One of the more distinctive features of this site is an exposed asparagine on the target, at the point where a loop runs into a helix, with a cluster of lysines around it. The target was a tRNA proofreading protein from unclassified Clostridiaceae, possibly only one domain of it, and the binder was an 83-residue minibinder. Structures and binding outcomes alike were computed; nothing here was measured.

Target sequence: MSFEVVEAFLKERGLGARIHRLEASSATVPLAAKAIGCREEQIAKTLTFLLNEEPLIVVCAGNVKIQNAKFKATFGAKAKLIPAPLVQRLVGHEVGGVCPFAVLPGVPIYFDVSLEGKDLIYPAAGDDHSMVALSLEELTAYVAPRGFIDVCTPMAPS
Starting binder sequence: DDYIPVSELSKKEVEKFVRRFVKANPDDFDDDEVKSLVYALRYLKKKHGEDLVSVALVNEDSPTIEFYFDDGRIEDYDVFENY

Folding the sequences together gives this model.
């Protein structure tokens, strides 16, 4: 999906004014936090996995990373990378702009507990120069995740 | 933990590096994930420019790409982000 599709999705839900178009790249957590002027823990990054040959999404804070043991305990199998050429076909977003909005139907989305406790969080908005400002409550309402899970561990401070 | 200097980040050298990492981590990775890791490393190098000194692939309790910079800064990247 392009920015235009995600923009339409957000505008239909009254969130058009929450979109931040950025001059600098938001393709990585450090770049996104710098471009927004926020802390890295306020970035909501969207992780993708293959589980039993099907795509699966976890959204988590920018200052955490997947922990192998927790993921295996939660899903019953190891996390596997989606081949980069297949990300758009399986998830609906281009590499560099994956976000939880306007994902292909049937792709399960989970939120990691690392998203809790923040006033505002910033997921991508469909490309590598766009973010959207939301509370966790708003993100939950518009994404409708399958549930909250605990599959991450802190990154070293940058 | 294994690292590669930026001067050796050609596609061929990155692939050799990634294959060594995958073989060392058979409980968590297999051969069909090599291309995805190669893609991520080459994409991230492209984004960071000339400050980058070396790159490591780490898998203690989570799989991580670590970028080392000439000012001593280290940036960690989750391998499951789509770069």
């Amino acid at each position: 999906m392009s920015f235009e599709v995600v923009e339409a999705f957000l505008k239909e839900r009254g969130l058009g004014a929450r979109i931040h178009r950025l001059e600098a790249s938001s393709a990585t957590v450090p770049l996104a936090a710098k471009a927004i002027g926020c802390r890295e823990e306020q970035i909501a990054k969207t992780l993708t996995f293959l589980l039993n040959e099907e795509p699966l999404i976890v959204v988590c804070a920018g200052n955490v990373k997947i922990q192998n043991a927790k993921f295996k305990a939660t899903f019953g199998a190891k996390a596997k990378l989606i081949p980069a050429p297949l990300v758009q076909r399986l998830v609906g977003h281009e590499v560099g702009g994956v976000c939880p909005f306007a994902v292909l139907p049937g792709v399960p989305i989970y939120f990691d507990v690392s998203l809790e406790g923040k006033d505002l969080i910033y997921p991508a908005a469909g490309d590598d120069h766009s973010m959207v400002a939301l509370s966790l409550e708003e993100l939950t309402a518009y994404v409708a995740p399958r549930g909250f899970i605990d599959v991450c561990t802190p990154m070293a401070p940058s | 933990d294994d690292y590669i200097p930026v001067s050796e980040l050609s596609k061929k050298e990155v692939e050799k590096f990634v294959r060594r990492f995958v073989k060392a981590n058979p409980d968590d990775f297999d051969d069909d994930e090599v291309k995805s890791l190669v893609y991520a490393l080459r994409y991230l190098k492209k984004k960071h420019g000339e400050d980058l000194v070396s790159v490591a692939l780490v898998n203690e309790d989570s799989p991580t790409i670590e970028f080392y910079f000439d000012d001593g800064r280290i940036e960690d990247y989750d391998v499951f982000e789509n770069y």

In the starting model, binder Asp28 and Asn59 hydrogen-bonded to that asparagine, target Asn68. Binder Asp28, Asp30 and Asp32 formed salt bridges with target Lys72, Lys78 and Lys80. A binder helix lay along target Leu81, while binder Phe80 filled a nonpolar pocket lined by target Phe49, Ile66 and Leu81. This starting design was the first reference.

The variant p.Tyr43Trp was predicted to stabilize the complex by a large margin, and it became the reference. Binder residue 43 sits on the helix. Its tyrosine had only grazed target Ala27, Gly96 and Asp128, whereas the tryptophan lay firmly against Ala27 and Gly96. The larger aromatic surface probably suited this small-residue patch.

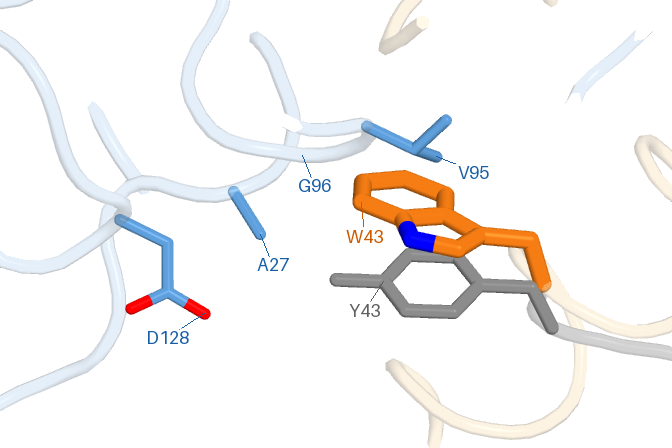
Close-up of p.Tyr43Trp, with the old side chain in gray, the new one in orange and target residues Ala27, Val95, Gly96 and Asp128 in blue. Each close-up shows one of several predicted models, with close polar atoms joined by dashes; only those that persist from model to model count as bonds in the text.

Two helix replacements were combined in p.Glu33Tyr/p.Leu37Asp, which scored far below the reference. Binder Glu33 had rested on target Lys80, its side chain hydrogen-bonded to the backbone of Leu81, and binder Leu37 had also covered Leu81. The model gave no reliable placement for the variant, so its new contacts cannot be read. Loss of a negative charge near lysine and burial of a new one against leucine may both have contributed.

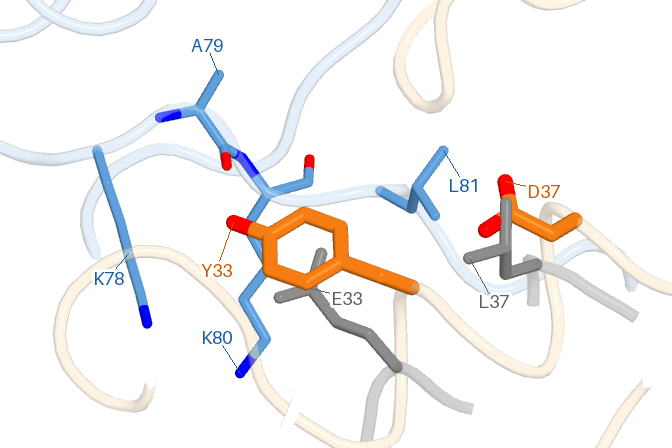
Close-up of p.Glu33Tyr/p.Leu37Asp, laid onto the earlier design's pose, with target Lys78, Ala79, Lys80 and Leu81.

The variant p.Glu33Leu/p.Tyr39Ser was expected to be a much weaker binder than the reference. Leu33 touched target Leu81 and Pro83 but gave up the side-chain hydrogen bond to the Leu81 backbone. Tyr39, also on the helix, had covered target Ala84 and Val95; Ser39 held no steady contact. Lost polar bonding at one position and lost aromatic surface at the other are plausible causes, though the pair cannot be separated.

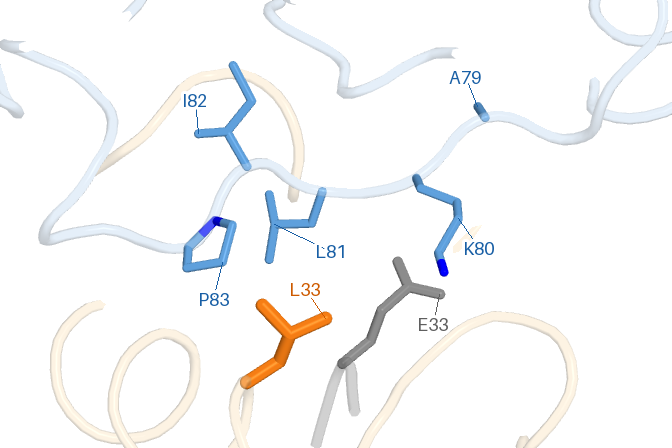
Close-up of p.Glu33Leu, with target Ala79, Lys80, Leu81, Ile82 and Pro83.

With p.Phe80Tyr, in a loop near the binder's C-terminus, the score was essentially level with the reference, which was kept. Tyr80 stayed against target Leu47, Phe49, Ile66, Ala79 and Leu81, losing only the contact with Lys80. Both side chains are aromatic and similar in size, which probably explains the small effect.

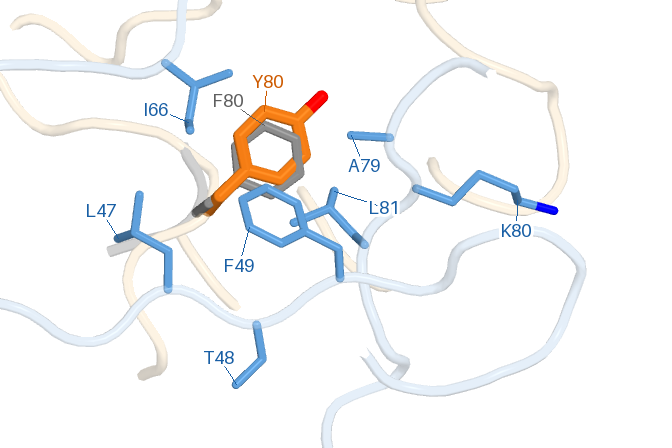
Close-up of p.Phe80Tyr, with target Leu47, Thr48, Phe49, Ile66, Ala79, Lys80 and Leu81.

The replacement p.Tyr83Gln, at the binder's final residue, was predicted to destabilize the complex strongly. Tyr83 had lain against target Val95. Gln83 instead made a backbone-to-backbone hydrogen bond with target Gly96, and contacts from binder Asp28 and Pro63 to target Asn68 disappeared. A polar side chain was probably a poor substitute for an aromatic one beside valine.

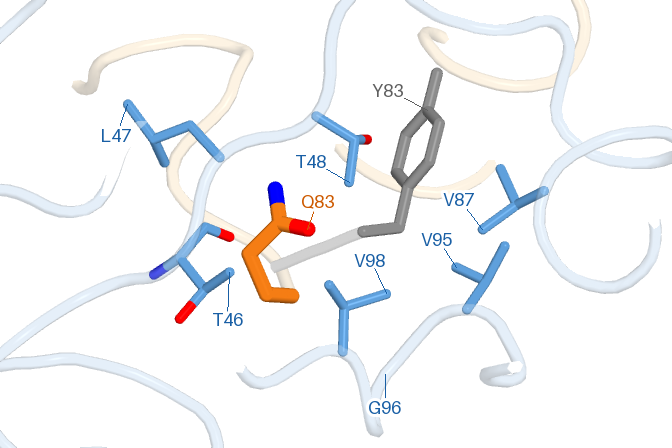
Close-up of p.Tyr83Gln, with target Thr46, Leu47, Thr48, Val87, Val95, Gly96 and Val98.

Reversing a charge in the C-terminal loop, p.Glu81Lys was expected neither to help nor to hurt appreciably, and the reference stood. Glu81 had formed a salt bridge with target Lys45 while touching Leu47. Lys81 kept touching both residues and gained a side-chain hydrogen bond to the backbone of target Ala27. That new bond may have offset the lost charge pairing.

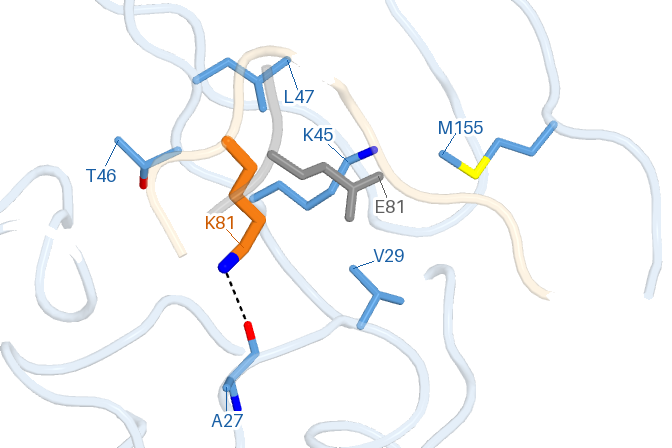
Close-up of p.Glu81Lys, with target Ala27, Val29, Lys45, Thr46, Leu47 and Met155.

The variant p.Glu75Ser, on a binder strand, scored about the same as the reference, which remained in place. Glu75 had made only marginal contact with target Pro30, and Ser75 made no steady contact at all. There was probably little interaction to lose at this edge of the interface.

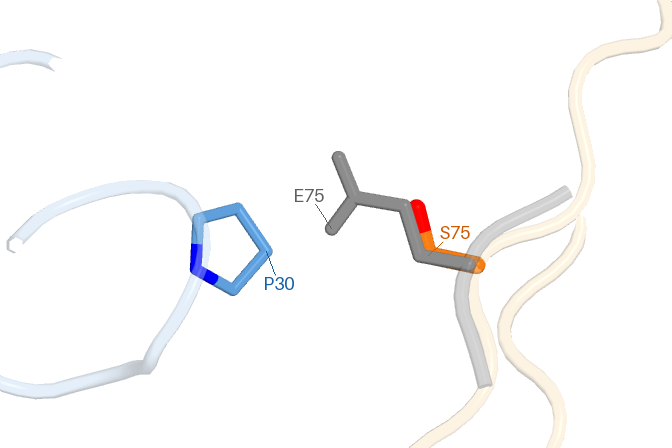
Close-up of p.Glu75Ser, with target Pro30.

In the loop facing target Asn68, p.Pro63Ile was expected to hurt binding badly. Pro63 had rested on Asn68; Ile63 made no steady contact. Binder Asp28 also lost its hydrogen bond to Asn68, although binder Asp61 gained a backbone one. Ile63 is nonpolar like proline, so polarity does not explain the drop; the loss of proline's rigidity may have unsettled the loop.

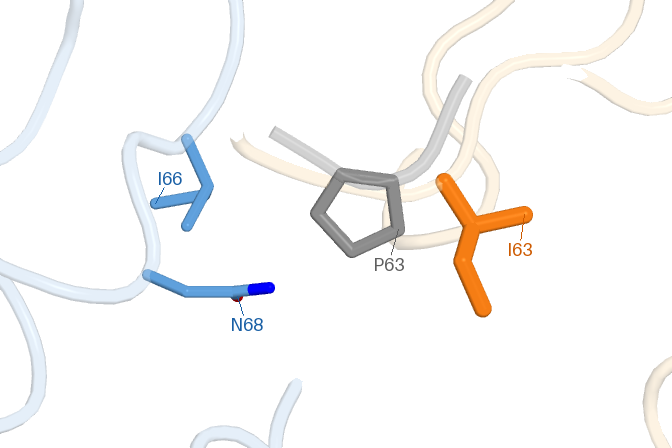
Close-up of p.Pro63Ile, with target Ile66 and Asn68.

The paired replacement p.Asp78Glu/p.Tyr83Val scored on a par with the reference, so neither change was carried forward. On its strand, Glu78 kept the side-chain hydrogen bond to the backbone of target Ile66 and added a salt bridge with Lys45. Val83 lost contact with target Val95 but made a backbone-to-backbone hydrogen bond with Gly96. The added charge pairing may have balanced the lost aromatic contact, but the two effects were not isolated.

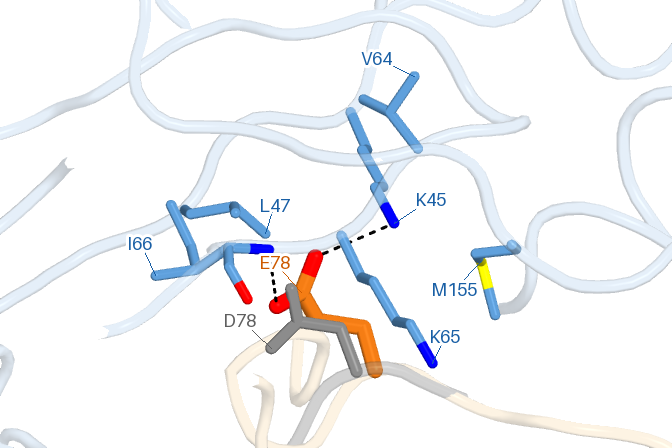
Close-up of p.Asp78Glu, with target Lys45, Leu47, Val64, Lys65, Ile66 and Met155.

The loop replacement p.Asp61Asn was predicted to leave stability about where it was, and the reference did not change. Asp61 and Asn61 both formed a backbone-to-backbone hydrogen bond with target Asn68, and the Asn61 side chain added one to the backbone of Ala69. Because the main bond came from the backbone, the side chain probably mattered less.

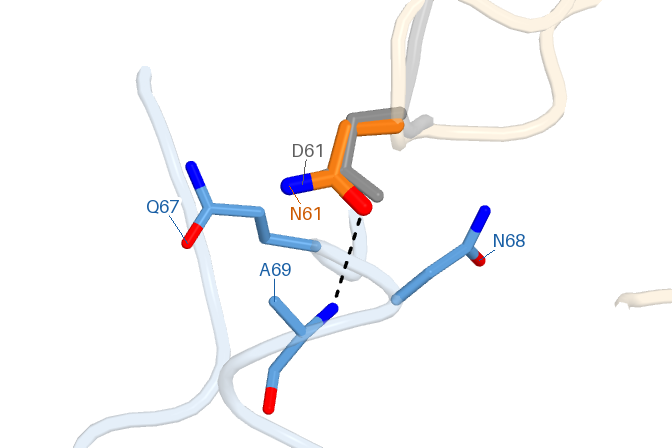
Close-up of p.Asp61Asn, with target Gln67, Asn68 and Ala69.

For p.Asn59Glu, the predicted outcome was a much weaker binder. Both Asn59 and Glu59 hydrogen-bonded to target Asn68, so the direct contact does not account for the fall. Elsewhere, binder Asp27 lost its backbone hydrogen bond to target Lys72, and binder Asp28 lost its contacts with Asn68. A possible cause is added negative charge beside binder Glu60 and Asp61, which already crowd this loop with acid.

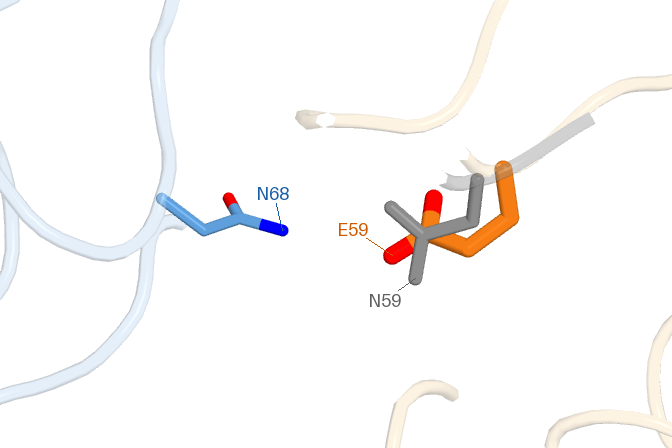
Close-up of p.Asn59Glu, with target Asn68.

The variant p.Asp27Val/p.Asp61Lys scored far below the reference. In the reference, the backbone of binder Asp27 hydrogen-bonded to target Lys72, and Asp61 bonded to Asn68 through its backbone. No trustworthy placement was obtained for either new residue. Removing one acid and reversing another probably suited the lysine-rich surroundings badly, but the share of each is unknown.

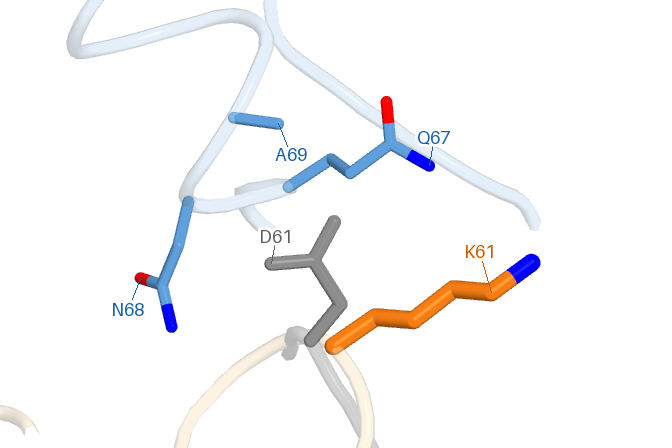
Close-up of p.Asp61Lys, with target Gln67, Asn68 and Ala69.

Shortening the same loop side chain, p.Asp61Ser was expected to be about as strong a binder as the reference, which stayed unchanged. Ser61 kept the backbone-to-backbone hydrogen bond with target Asn68 and gained a further backbone hydrogen bond to that residue. As with Asn61, a small polar side chain probably left the backbone contact undisturbed.

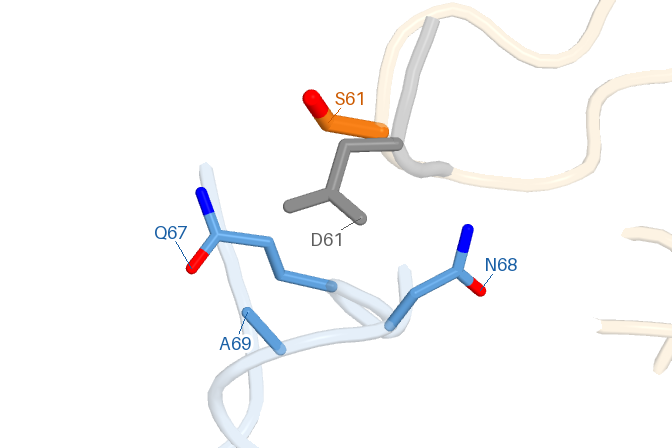
Close-up of p.Asp61Ser, with target Gln67, Asn68 and Ala69.

Charge was reversed at two positions in p.Lys47Glu/p.Asp78Lys, which was predicted to destabilize the complex severely. Helix residue Lys47 had touched target Ala27 and paired with Asp128; Glu47 found no steady contact. Asp78 had touched Lys65 and Ile66, but the binder now sat differently, leaving Lys78 close to the target's own Lys78. Repulsion between like charges is a likely contributor, though the two changes cannot be separated.

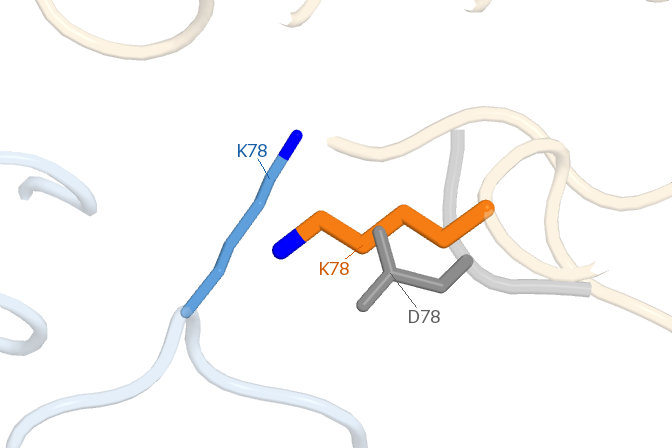
Close-up of p.Asp78Lys, with the old binder laid onto the new pose and target Lys78 shown.

The variant p.Asp27Thr/p.Asp30Glu, in the loop before the binding helix, was expected to hurt binding greatly. Thr27 held no steady contact, in place of the backbone hydrogen bond to target Lys72. Asp30 had bridged target Lys78 and Lys80, whereas Glu30 paired only with Lys80. Binder Asp28 also lost its salt bridge with Lys72, so weaker charge pairing overall is a reasonable explanation.

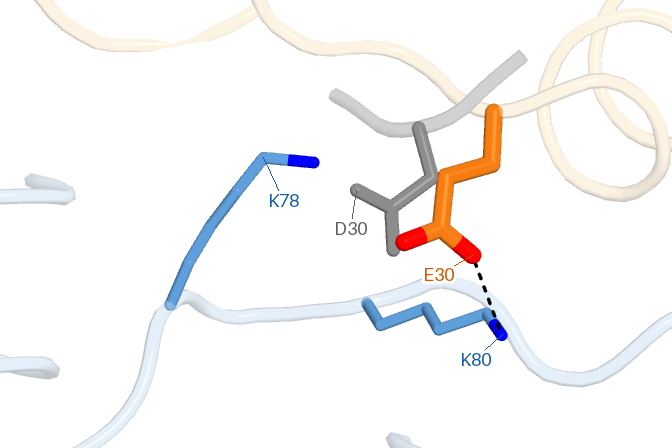
Close-up of p.Asp30Glu, with target Lys78 and Lys80.

The pair p.Lys47Glu/p.Pro63Tyr scored plainly below the reference. Glu47 lost the salt bridge with target Asp128 and only brushed Leu31. Tyr63 still covered Asn68 and reached Lys78, yet binder Asp28 lost its contacts with Asn68. Placing an acid near Asp128 was probably unfavorable, but the contribution of Tyr63 remains unresolved.

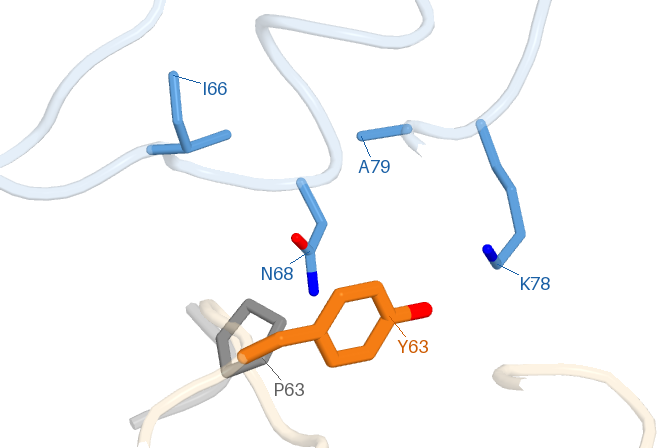
Close-up of p.Pro63Tyr, with target Ile66, Asn68, Lys78 and Ala79.

The variant p.Lys47Gln/p.Asp76Glu scored above the reference by a clear margin, and both replacements were carried forward. Gln47 gave up the salt bridge with target Asp128 and settled against Thr28. On the strand, Asp76 had only skimmed target Met155 and Ala156; Glu76 lay against both, hydrogen-bonded through its side chain to the Ala156 backbone, and paired with Lys65. The longer acid probably reached more of the target, though neither replacement was tested alone.

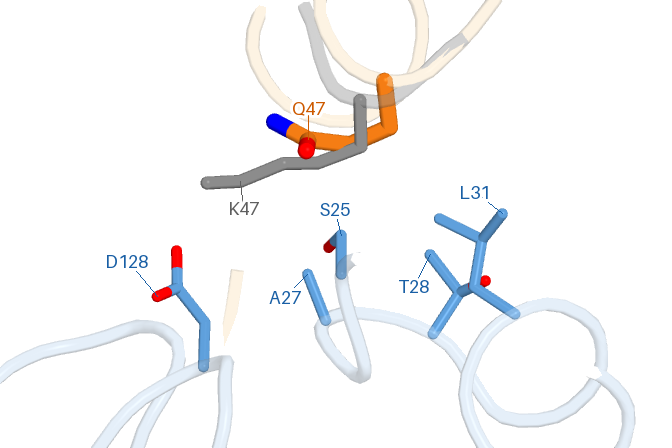
Close-up of p.Lys47Gln, with target Ser25, Ala27, Thr28, Leu31 and Asp128.

The overall best design therefore carried p.Tyr43Trp, p.Lys47Gln and p.Asp76Glu, and was predicted to bind far more strongly than the starting design.

Final binder sequence: DDYIPVSELSKKEVEKFVRRFVKANPDDFDDDEVKSLVYALRWLKKQHGEDLVSVALVNEDSPTIEFYFDDGRIEEYDVFENY

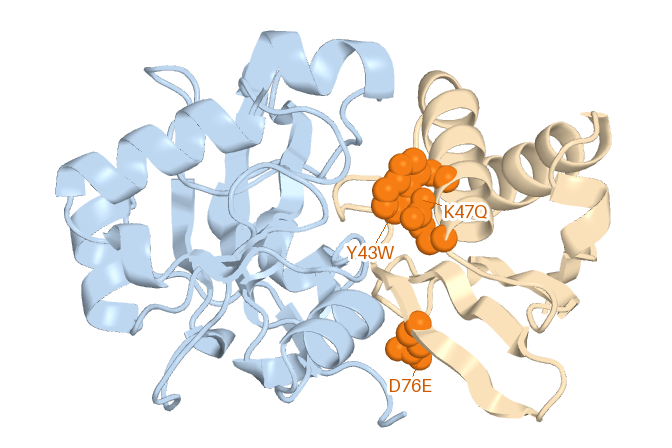
The whole final complex, with the target in pale blue, the binder in pale orange and the side chains that differ from the start as orange spheres.

Taken together, the predictions favored a binder that answered the target's lysines with acids and its nonpolar patches with aromatic or aliphatic side chains. In the binder's first loop and helix, Asp28, Asp30, Asp32 and Glu33 faced target Lys72, Lys78 and Lys80. Variants altering Asp27 with Asp30, or Glu33 with a helix neighbor, fell sharply, but always as pairs, so the case for each acid is suggestive only. Leu37 and Tyr39 covered nonpolar target surface and are best kept on the same terms.

The clearest single gain came from tryptophan at binder position 43, against target Ala27 and Gly96. Position 80 needed a large aromatic, and phenylalanine and tyrosine served equally. At position 83, glutamine alone was strongly disfavored; valine was tolerated only alongside Glu78. Around target Asn68, the predictions favored keeping Asn59 and Pro63, while position 61 accepted aspartate, asparagine or serine. Lysine there failed only in company with a change at Asp27.

An acid at position 78 suited the strand, with aspartate or glutamate accepted and lysine best avoided, although both replacements were tested in pairs. Glutamate at position 76 and glutamine at position 47 belonged to a favorable pair, whereas glutamate at position 47 appeared only in variants that scored lower. Positions 75 and 81 were more forgiving and offer room for other changes.